Minibinder mutations against a Halobacteria acetyltransferase

The target is an acetyltransferase from Halobacteria.

Target sequence: MNIRTATESDTHAILRIAEQSWKTDYPEILTRETAEEAVTDWYTSEQIEAELNEEQTMILVAEREGAVVGFAHAAWNDSEEDGYILRIYVHPEHRRENIGRELLERTCTNLAEQGIERINAMVLVENDPGNAFYKRFGFEHVDESQTTLGGEPHPENRYVLEHPSELGGG

Starting binder sequence: MRSVEEILEYLLERFERSGGSDMHLLDYRRRAEFLLRMAERSGREEEISRRLEERVEEVERRYGGDPQRVLDRAIRRLRKLVRE

Modelled complex:
């Protein structure tokens, strides 16, 4: 398995993975109509292509046997004190292969190389696998807030990883 | 009449002042900037700004106590408008 920076040729695979993850994971969290609208609002080919060329943005893909099977999308602001994991998705058929953990680890390492000292992730309160994923990796739960998905409010947990440069120190 | 850019900045600043999450603010700013560039390239910016303003007025009447919800619905409308 190879984790690498995404290019424009990966746009279709990224969209497919996001769409299939929404169809598989999010119906139980969202109303059906809202979930279908949220998929089209959140990920478009035009947005992904724009993000690939933005500064202070990172999109990594996990490739296995020539196929993209997961991706991570992260960004940071001008202060470069905090970084944000905006999205990590693994194709539903490949979830039990540690791809998510490897994507997260590489993303955190790359953010640390940019000088980021605090990494933030937001996970819907009802997303049990996602909450466990960040806790297991070593993120600390720091608060709860609300987000809007498809025009509807949902509670969301914030997780923080401090000092990511120390991940490899073990 | 506010431009698309002015409408988006108003909504983003309102979300920020309400104590909105830094992560969501960053995400919305990136999406708004992309959509603004699409609107500017469309040749339809005046039409889009007028229709976006109408939607924002409606959403503010209905959900004005929730700045994130107003922003989210405005961005969703703008995306549909630029793709027509």
């Amino acid at each position: 398995m190879n984790i690498r920076t995404a290019t424009e040729s990966d746009t279709h695979a990224i969209l497919r993975i996001a769409e299939q993850s929404w169809k598989t994971d999010y119906p139980e969290i969202l109303t059906r109509e809202t979930a279908e609208e949220a998929v089209t609002d959140w990920y478009t080919s035009e947005q992904i292509e724009a993000e690939l060329n933005e500064e202070q943005t990172m999109i990594l893909v996990a490739e296995r046997e020539g196929a993209v099977v997961g991706f991570a999308h992260a960004a940071w602001n001008d202060s470069e004190e905090d970084g944000y994991i905006l999205r990590i998705y693994v194709h539903p058929e490949h979830r039990r292969e540690n791809i998510g953990r490897e994507l997260l680890e590489r993303t955190c390492t790359n953010l640390a190389e940019q000088g980021i000292e605090r990494i933030n992730a937001m996970v819907l309160v009802e997303n049990d696998p996602g909450n466990a994923f960040y806790k297991r990796f070593g993120f600390e739960h720091v608060d709860e807030s609300q987000t809007t998905l498809g025009g509807e409010p949902h509670p969301e947990n914030r997780y923080v990883l401090e000092h990511p440069s120390e991940l490899g120190g073990g | 009449m506010r431009s698309v850019e002015e409408i988006l900045e108003y909504l983003l600043e309102r979300f920020e002042r309400s104590g909105g999450s830094d992560m969501h603010l960053l995400d919305y700013r990136r999406r708004a900037e992309f959509l603004l560039r699409m609107a500017e390239r469309s040749g339809r910016e005046e039409e889009i700004s007028r229709r976006l303003e109408e939607r924002v007025e409606e959403v503010e009447r209905r959900y004005g106590g929730d700045p994130q919800r107003v922003l989210d619905r405005a961005i969703r409308r703008l995306r549909k408008l630029v793709r027509e």

All structures and binding outcomes here are model predictions and should not be taken as experimental results.

Mutant 1 puts R69P into the starting binder, which serves as the parent sequence until something improves on it. Binder R69, in helix 4, hydrogen bonds to the backbone of target G151. R69P yields a binder predicted to grip the target far less firmly than the parent sequence does. No reliable bound arrangement emerges. Proline cannot donate that hydrogen bond and tends to distort helices, and either could be responsible.

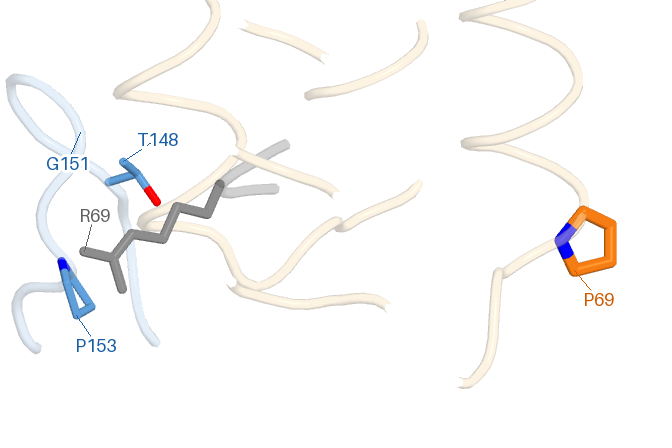
R69P overlaid on the parent's pose near target T148, G151 and P153, with the old side chain gray, the new one orange and target residues blue. Only one of the repeated predictions is pictured each time, with dashes for its possible hydrogen bonds; a bond that most other predictions lack is treated as absent in the text.

Mutant 2 is R31H. Binder R31, in helix 2, only grazes target D41, W42 and Q47. The predicted outcome for engagement of the target is a large loss. The binder has no well-defined pose, and such light original contacts do not explain why.

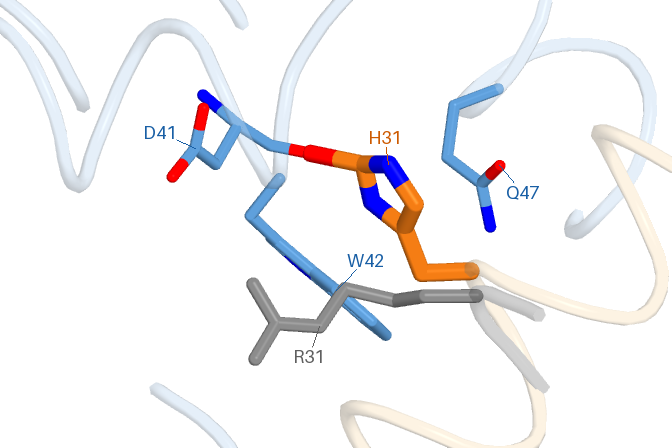
R31H with target D41, W42 and Q47.

Mutant 3 is L26Y/R30F/Q68E. Binder L26 packs against target A75 and Y84, R30 forms a salt bridge with target E51 and a hydrogen bond to T57, and Q68 hydrogen bonds to target T147 while resting on T147 and T148. Relative to the parent sequence, this is predicted to be a poorer binder. Its placement is uncertain. Losing the salt bridge and adding negative charge against an acidic target are plausible causes, but the mutations cannot be separated.

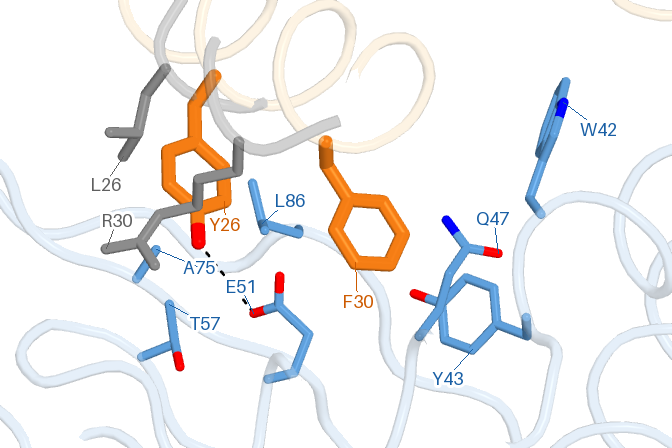
R30F and L26Y with target residues including E51, T57, A75 and L86.

Mutant 4 is R31H/M38R. Binder R31 brushes target D41, W42 and Q47, while M38, also in helix 2, has no persistent target contact. The pair yields a binder expected to hold the target much less firmly than the parent sequence does. No dependable pose is found. R31H alone behaves similarly, so M38R evidently does not rescue it.

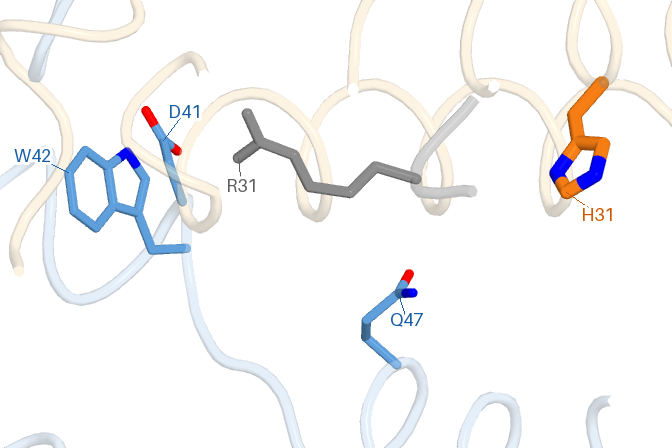
R31H overlaid on the parent's pose beside target D41, W42 and Q47.

Mutant 5 is R31L/R83K. Binder R31 sits at the edge of target W42 and its neighbors, and R83, in helix 4, lightly touches target T44 and E46. The computed outcome for target engagement is a large loss. The model cannot place the binder with confidence. R83K keeps its charge, which makes R31L the likelier cause, though this is untested.

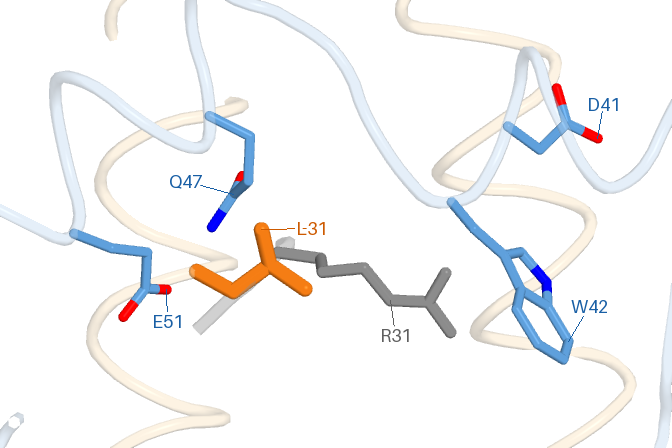
R31L overlaid on the parent's pose near target D41, W42, Q47 and E51.

Mutant 6 is M23L/R83Q. Binder M23, in helix 2, packs against target Y84, L86, A121 and M122, and R83 skims target T44 and E46. Relative to the parent sequence, the pair makes a roughly equivalent binder in the prediction. L23 keeps the same partners, Q83 only grazes target T44, and binder R31 now packs on target W42. Leucine seems to suit this hydrophobic patch about as well as methionine. Neither mutation is kept.

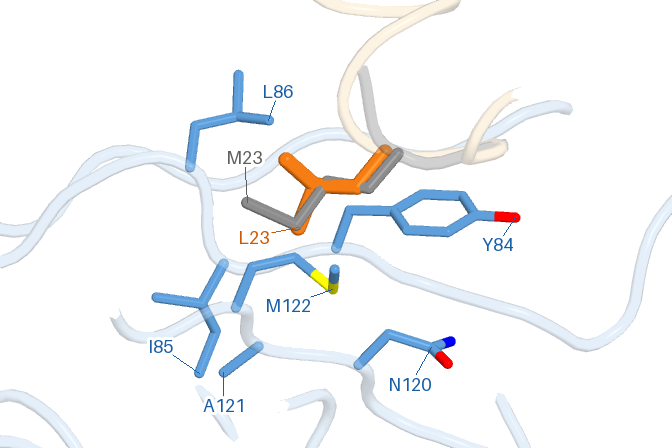
M23L with target residues including Y84, L86, A121 and M122.

Mutant 7 is R31H/R55K/D72N. Binder R31 has only glancing contact with target D41, W42 and Q47, R55 in helix 3 has no steady contact, and D72 in helix 4 packs on target T148. The combination yields a binder predicted to grip the target more firmly, and it becomes the parent sequence.

H31 packs against target W42 and Q47 and hydrogen bonds to Q47. K55 stays off the interface, and N72 lightly touches target W42 and T148. Binder Y28 gains packing on target W42 and H24 on target E156, while R79 loses it on target T40. Since R31H alone fares badly, its effect evidently depends on its companions. Removing the D72 charge near an acidic surface may help, but no mutant isolates it.

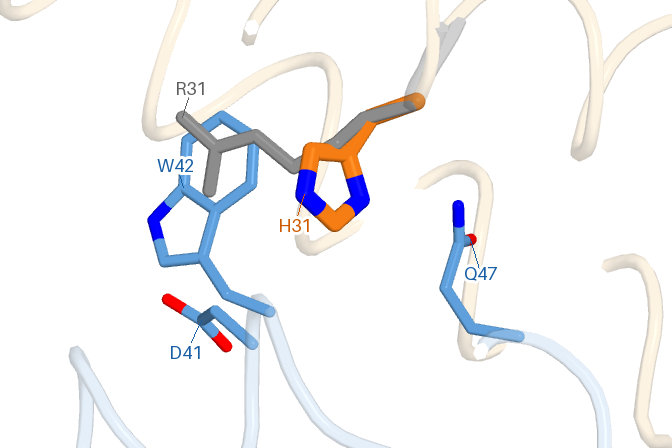
R31H beside target D41, W42 and Q47.

Mutant 8 is Y28W/Q68N/R76Y. Binder Y28 rests on target W42, Q68 packs and hydrogen bonds with target T147 and T148, and R76 forms salt bridges with target E37 and D41. The modelled outcome for target engagement is a large loss. No trustworthy pose results. A bulkier ring, a shorter amide and the loss of a positive charge could each contribute.

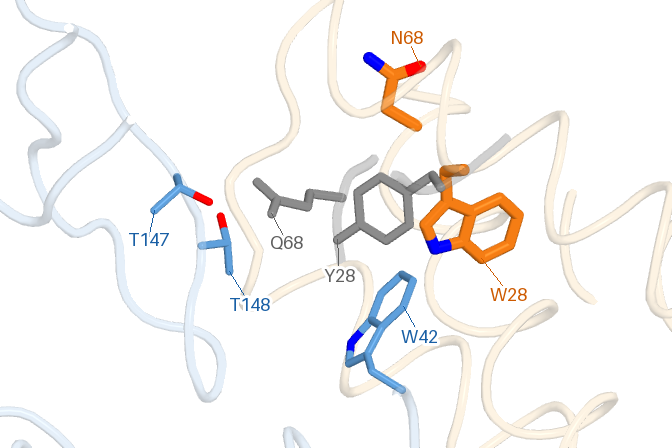
Q68N and Y28W overlaid on the parent's pose near target W42, T147 and T148.

Mutant 9 is S21E/M38R. Binder S21, in a loop, just reaches target M122, and M38 makes no lasting contact. Relative to the parent sequence, this is expected to be a far poorer binder. Its position on the target is unresolved. A glutamate at 21 might be repelled by nearby target E156, although M38R could also be at fault.

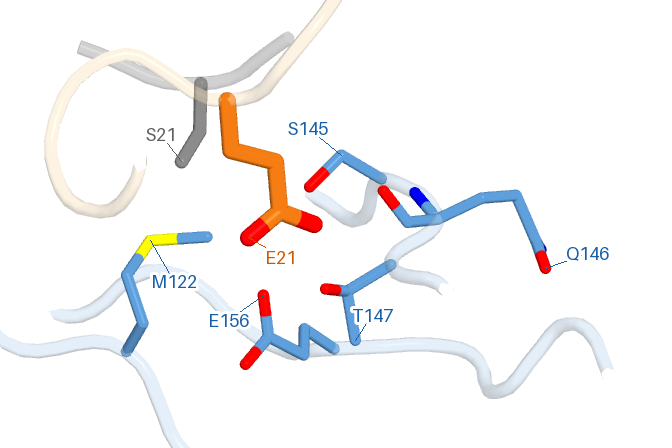
S21E overlaid on the parent's pose near target M122, T147 and E156.

Mutant 10 is D22I/M23L. Binder D22 packs on target Y84, and M23 lies in the hydrophobic patch around target L86 and M122. The pair yields a binder predicted to grip far less firmly than the parent sequence. It has no convincing pose. M23L is tolerated in mutant 6, on a different parent, so suspicion falls on D22I. Aspartate often stabilizes the start of a helix, a job that isoleucine does poorly.

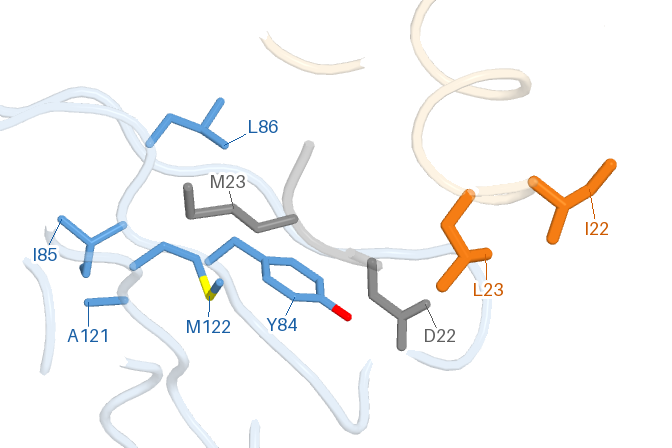
M23L and D22I overlaid on the parent's pose near target Y84, L86, A121 and M122.

Mutant 11 is D27E/R73F. Binder D27, in helix 2, packs on target W42 and forms a salt bridge with target R87. Binder R73, in helix 4, has no steady contact in this parent. The predicted outcome for target engagement is an improvement, and both mutations are carried forward.

E27 keeps those contacts and also reaches target L86, while F73 makes no consistent contact. Binder R30 gains a hydrogen bond to the backbone of target W76, and M23 leaves target A121. The longer glutamate plausibly adds packing while preserving the charge pair, but a contribution from R73F cannot be excluded.

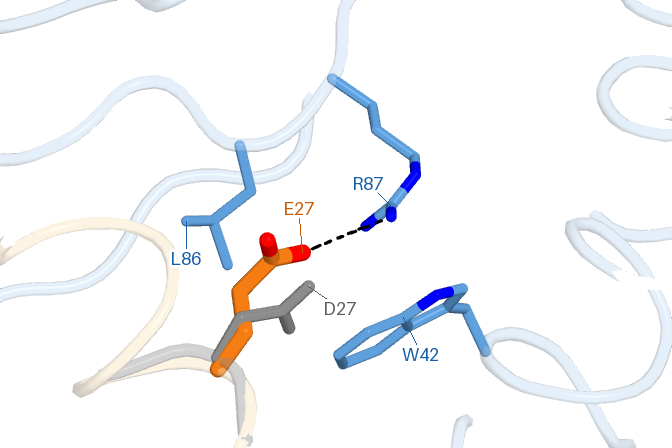
D27E with target W42, L86 and R87.

Mutant 12 is R76L. Binder R76, in helix 4, forms a salt bridge with target D41. Relative to the parent sequence, the mutation makes a poorer binder in the model. L76 packs on target D41 and W42. Binder H24 shifts from packing on target E156 to T147 and N72 settles on target T148, while R30 loses packing on target A75 and Q68 its backbone hydrogen bond to target T148. The new hydrophobic contact apparently does not make up for the salt bridge.

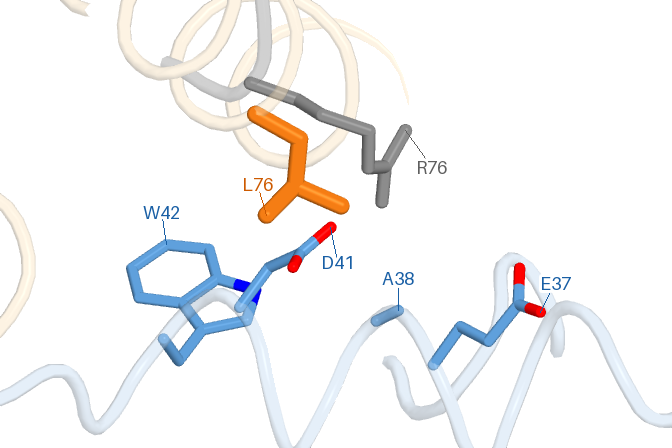
R76L with target E37, A38, D41 and W42.

Mutant 13 is M23Y/F34Y. Binder M23 packs on target Y84, L86 and M122, and F34, in helix 2, on target E46, Q47 and A50. The pair yields a binder computed to grip less firmly than the parent sequence. Both tyrosines keep the old partners, and Y23 adds packing on target I85 and hydrogen bonds to the backbone of I85 and L86. However, binder R30 loses its backbone hydrogen bonds to target Q56 and W76, and H24 trades packing on target E156 for T147. The extra bulk at either position may nudge helix 2 out of place.

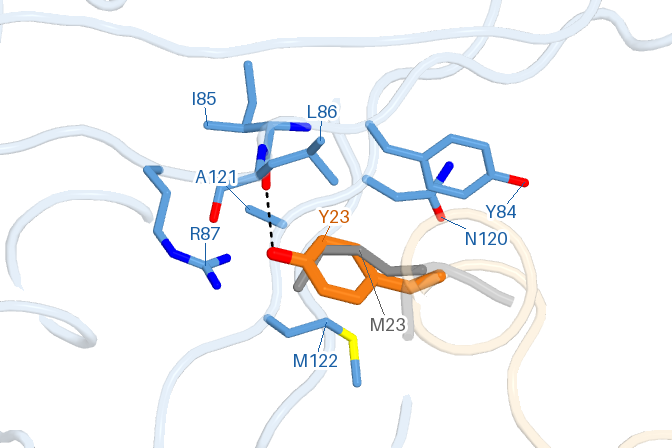
M23Y with target residues including Y84, I85, L86 and M122.

Mutant 14 is R30L/Q68H. Binder R30 pairs with target E51, packs on A75, and hydrogen bonds to T57 and the backbone of Q56 and W76. Binder Q68 packs and hydrogen bonds with target T147 and T148. The expected outcome for target engagement is a large loss. No clear pose is obtained. Leucine can make none of the arginine's polar interactions, a likely cause, though Q68H may share the blame.

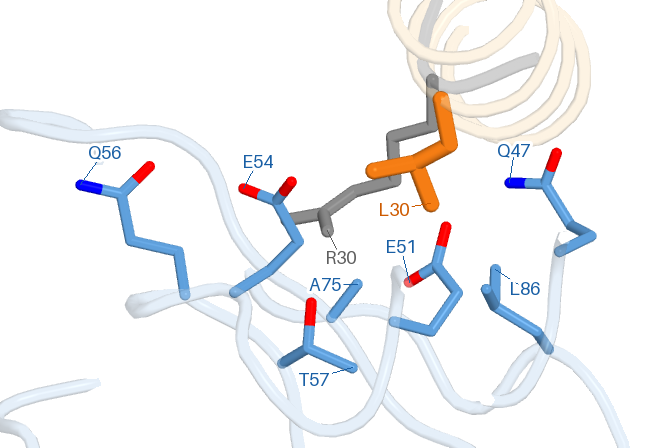
R30L overlaid on the parent's pose near target E51, Q56, T57 and A75.

Mutant 15 is F34L. Binder F34 lies against target E46, Q47 and A50. Relative to the parent sequence, F34L is predicted to make a better binder, and it becomes the new parent.

L34 packs on target E46 and Q47 but no longer on A50. Binder H24 gains a hydrogen bond and packing with target T147, and R30 gains packing on target E54. Packing is lost between binder H24 and target E156, binder L26 and target W76, and binder R30 and target A75. The smaller side chain may let helix 2 sit more comfortably on this largely polar surface, though the contacts alone do not settle it.

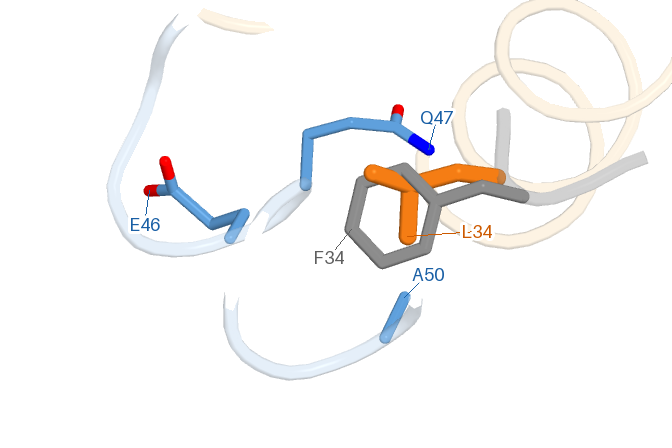
F34L with target E46, Q47 and A50.

Mutant 16 is E27F/H31N. Binder E27 pairs with target R87 and packs on L86, while binder H31 packs on target W42 and Q47 and hydrogen bonds to Q47. The pair yields a binder predicted to hold the target less firmly than the parent sequence does. F27 lies on target D41 and W42 without a salt bridge, and N31 only skims target D41 and Q47. Either loss of interactions could explain the drop.

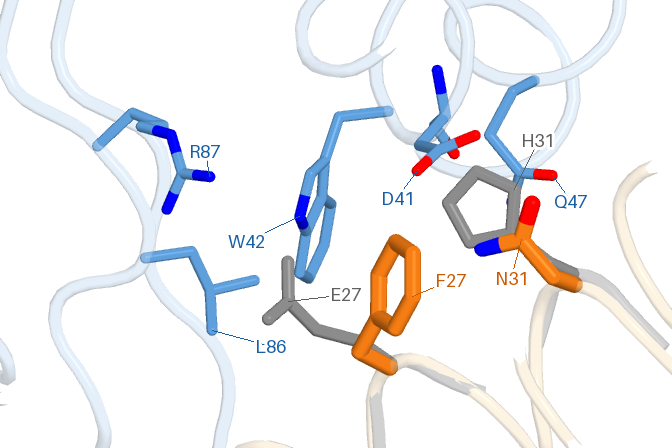
E27F and H31N with target D41, W42, Q47, L86 and R87.

Mutant 17 is R30I/Q68M/N72H. Binder R30 makes its salt bridge to target E51 and also engages E54, Q56 and T57. Binder Q68 packs on target T147 and T148, and N72 packs on target T148 and hydrogen bonds to the backbone of T148 and G151. The computed outcome for target engagement is a large loss.

I30 merely packs on target E51. M68 retains its packing, and H72 gains target W42 but loses the T148 hydrogen bond. Binder L26 regains target W76, while H24 loses its hydrogen bond to target T147, E27 its packing on target L86, and R76 its packing on target G150. Loss of the R30 network is the likeliest cause, but every mutant at 30 also changes 68.

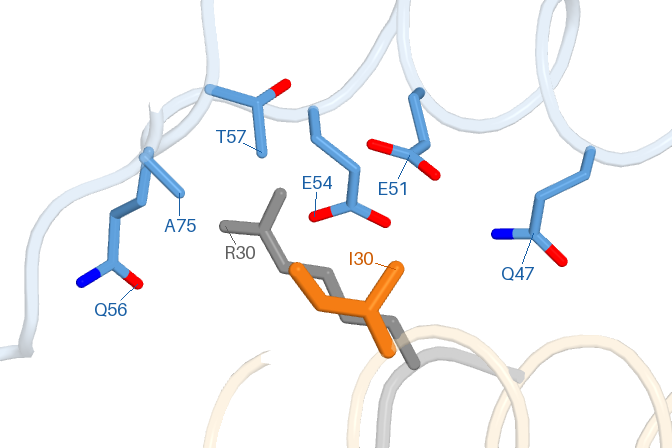
R30I with target residues including E51, E54, Q56 and T57.

The best design is mutant 15, which carries D27E/R31H/F34L/R55K/D72N/R73F. It is predicted to bind far better than the starting sequence, with a confidently modelled interface.

Final binder sequence: MRSVEEILEYLLERFERSGGSDMHLLEYRRHAELLLRMAERSGREEEISRRLEEKVEEVERRYGGDPQRVLNFAIRRLRKLVRE

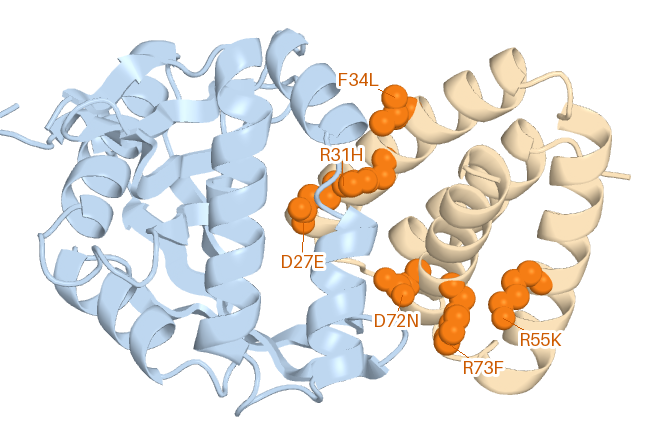
The final complex, with the target pale blue, the binder pale orange and side chains that differ from the start as orange spheres.

The predictions favor a binder that meets this target with helices 2 and 4 and matches its charges. On helix 2, that means arginine at 30 for target E51 and the nearby polar groups, and an acid at 27 for target R87, with glutamate in the best design. Methionine, or possibly leucine, at 23 and leucine at 26 cover the hydrophobic surface around target A75, Y84, L86 and M122, with binder D22 alongside. Binder Y28 and H31 pack on target W42, although H31 is favored only in the company of other mutations. Leucine is preferred to phenylalanine at 34.

On helix 4, the predictions favor arginine at 76, facing target E37 and D41, with binder R79 and R83 meeting target D41 and E46. The target stretch from T147 to P153 is held largely by polar side chains, binder Q68, R69 and N72, helped by H24 from helix 2.

The predictions argue against proline at 69 and against trading the charges at 27, 30 or 76 for hydrophobic side chains. They also advise caution with isoleucine at 22, glutamate at 21, and tyrosines at 23 and 34. Of these, only the mutations at 69 and 76 are tested alone, so the rest are inferences from combinations.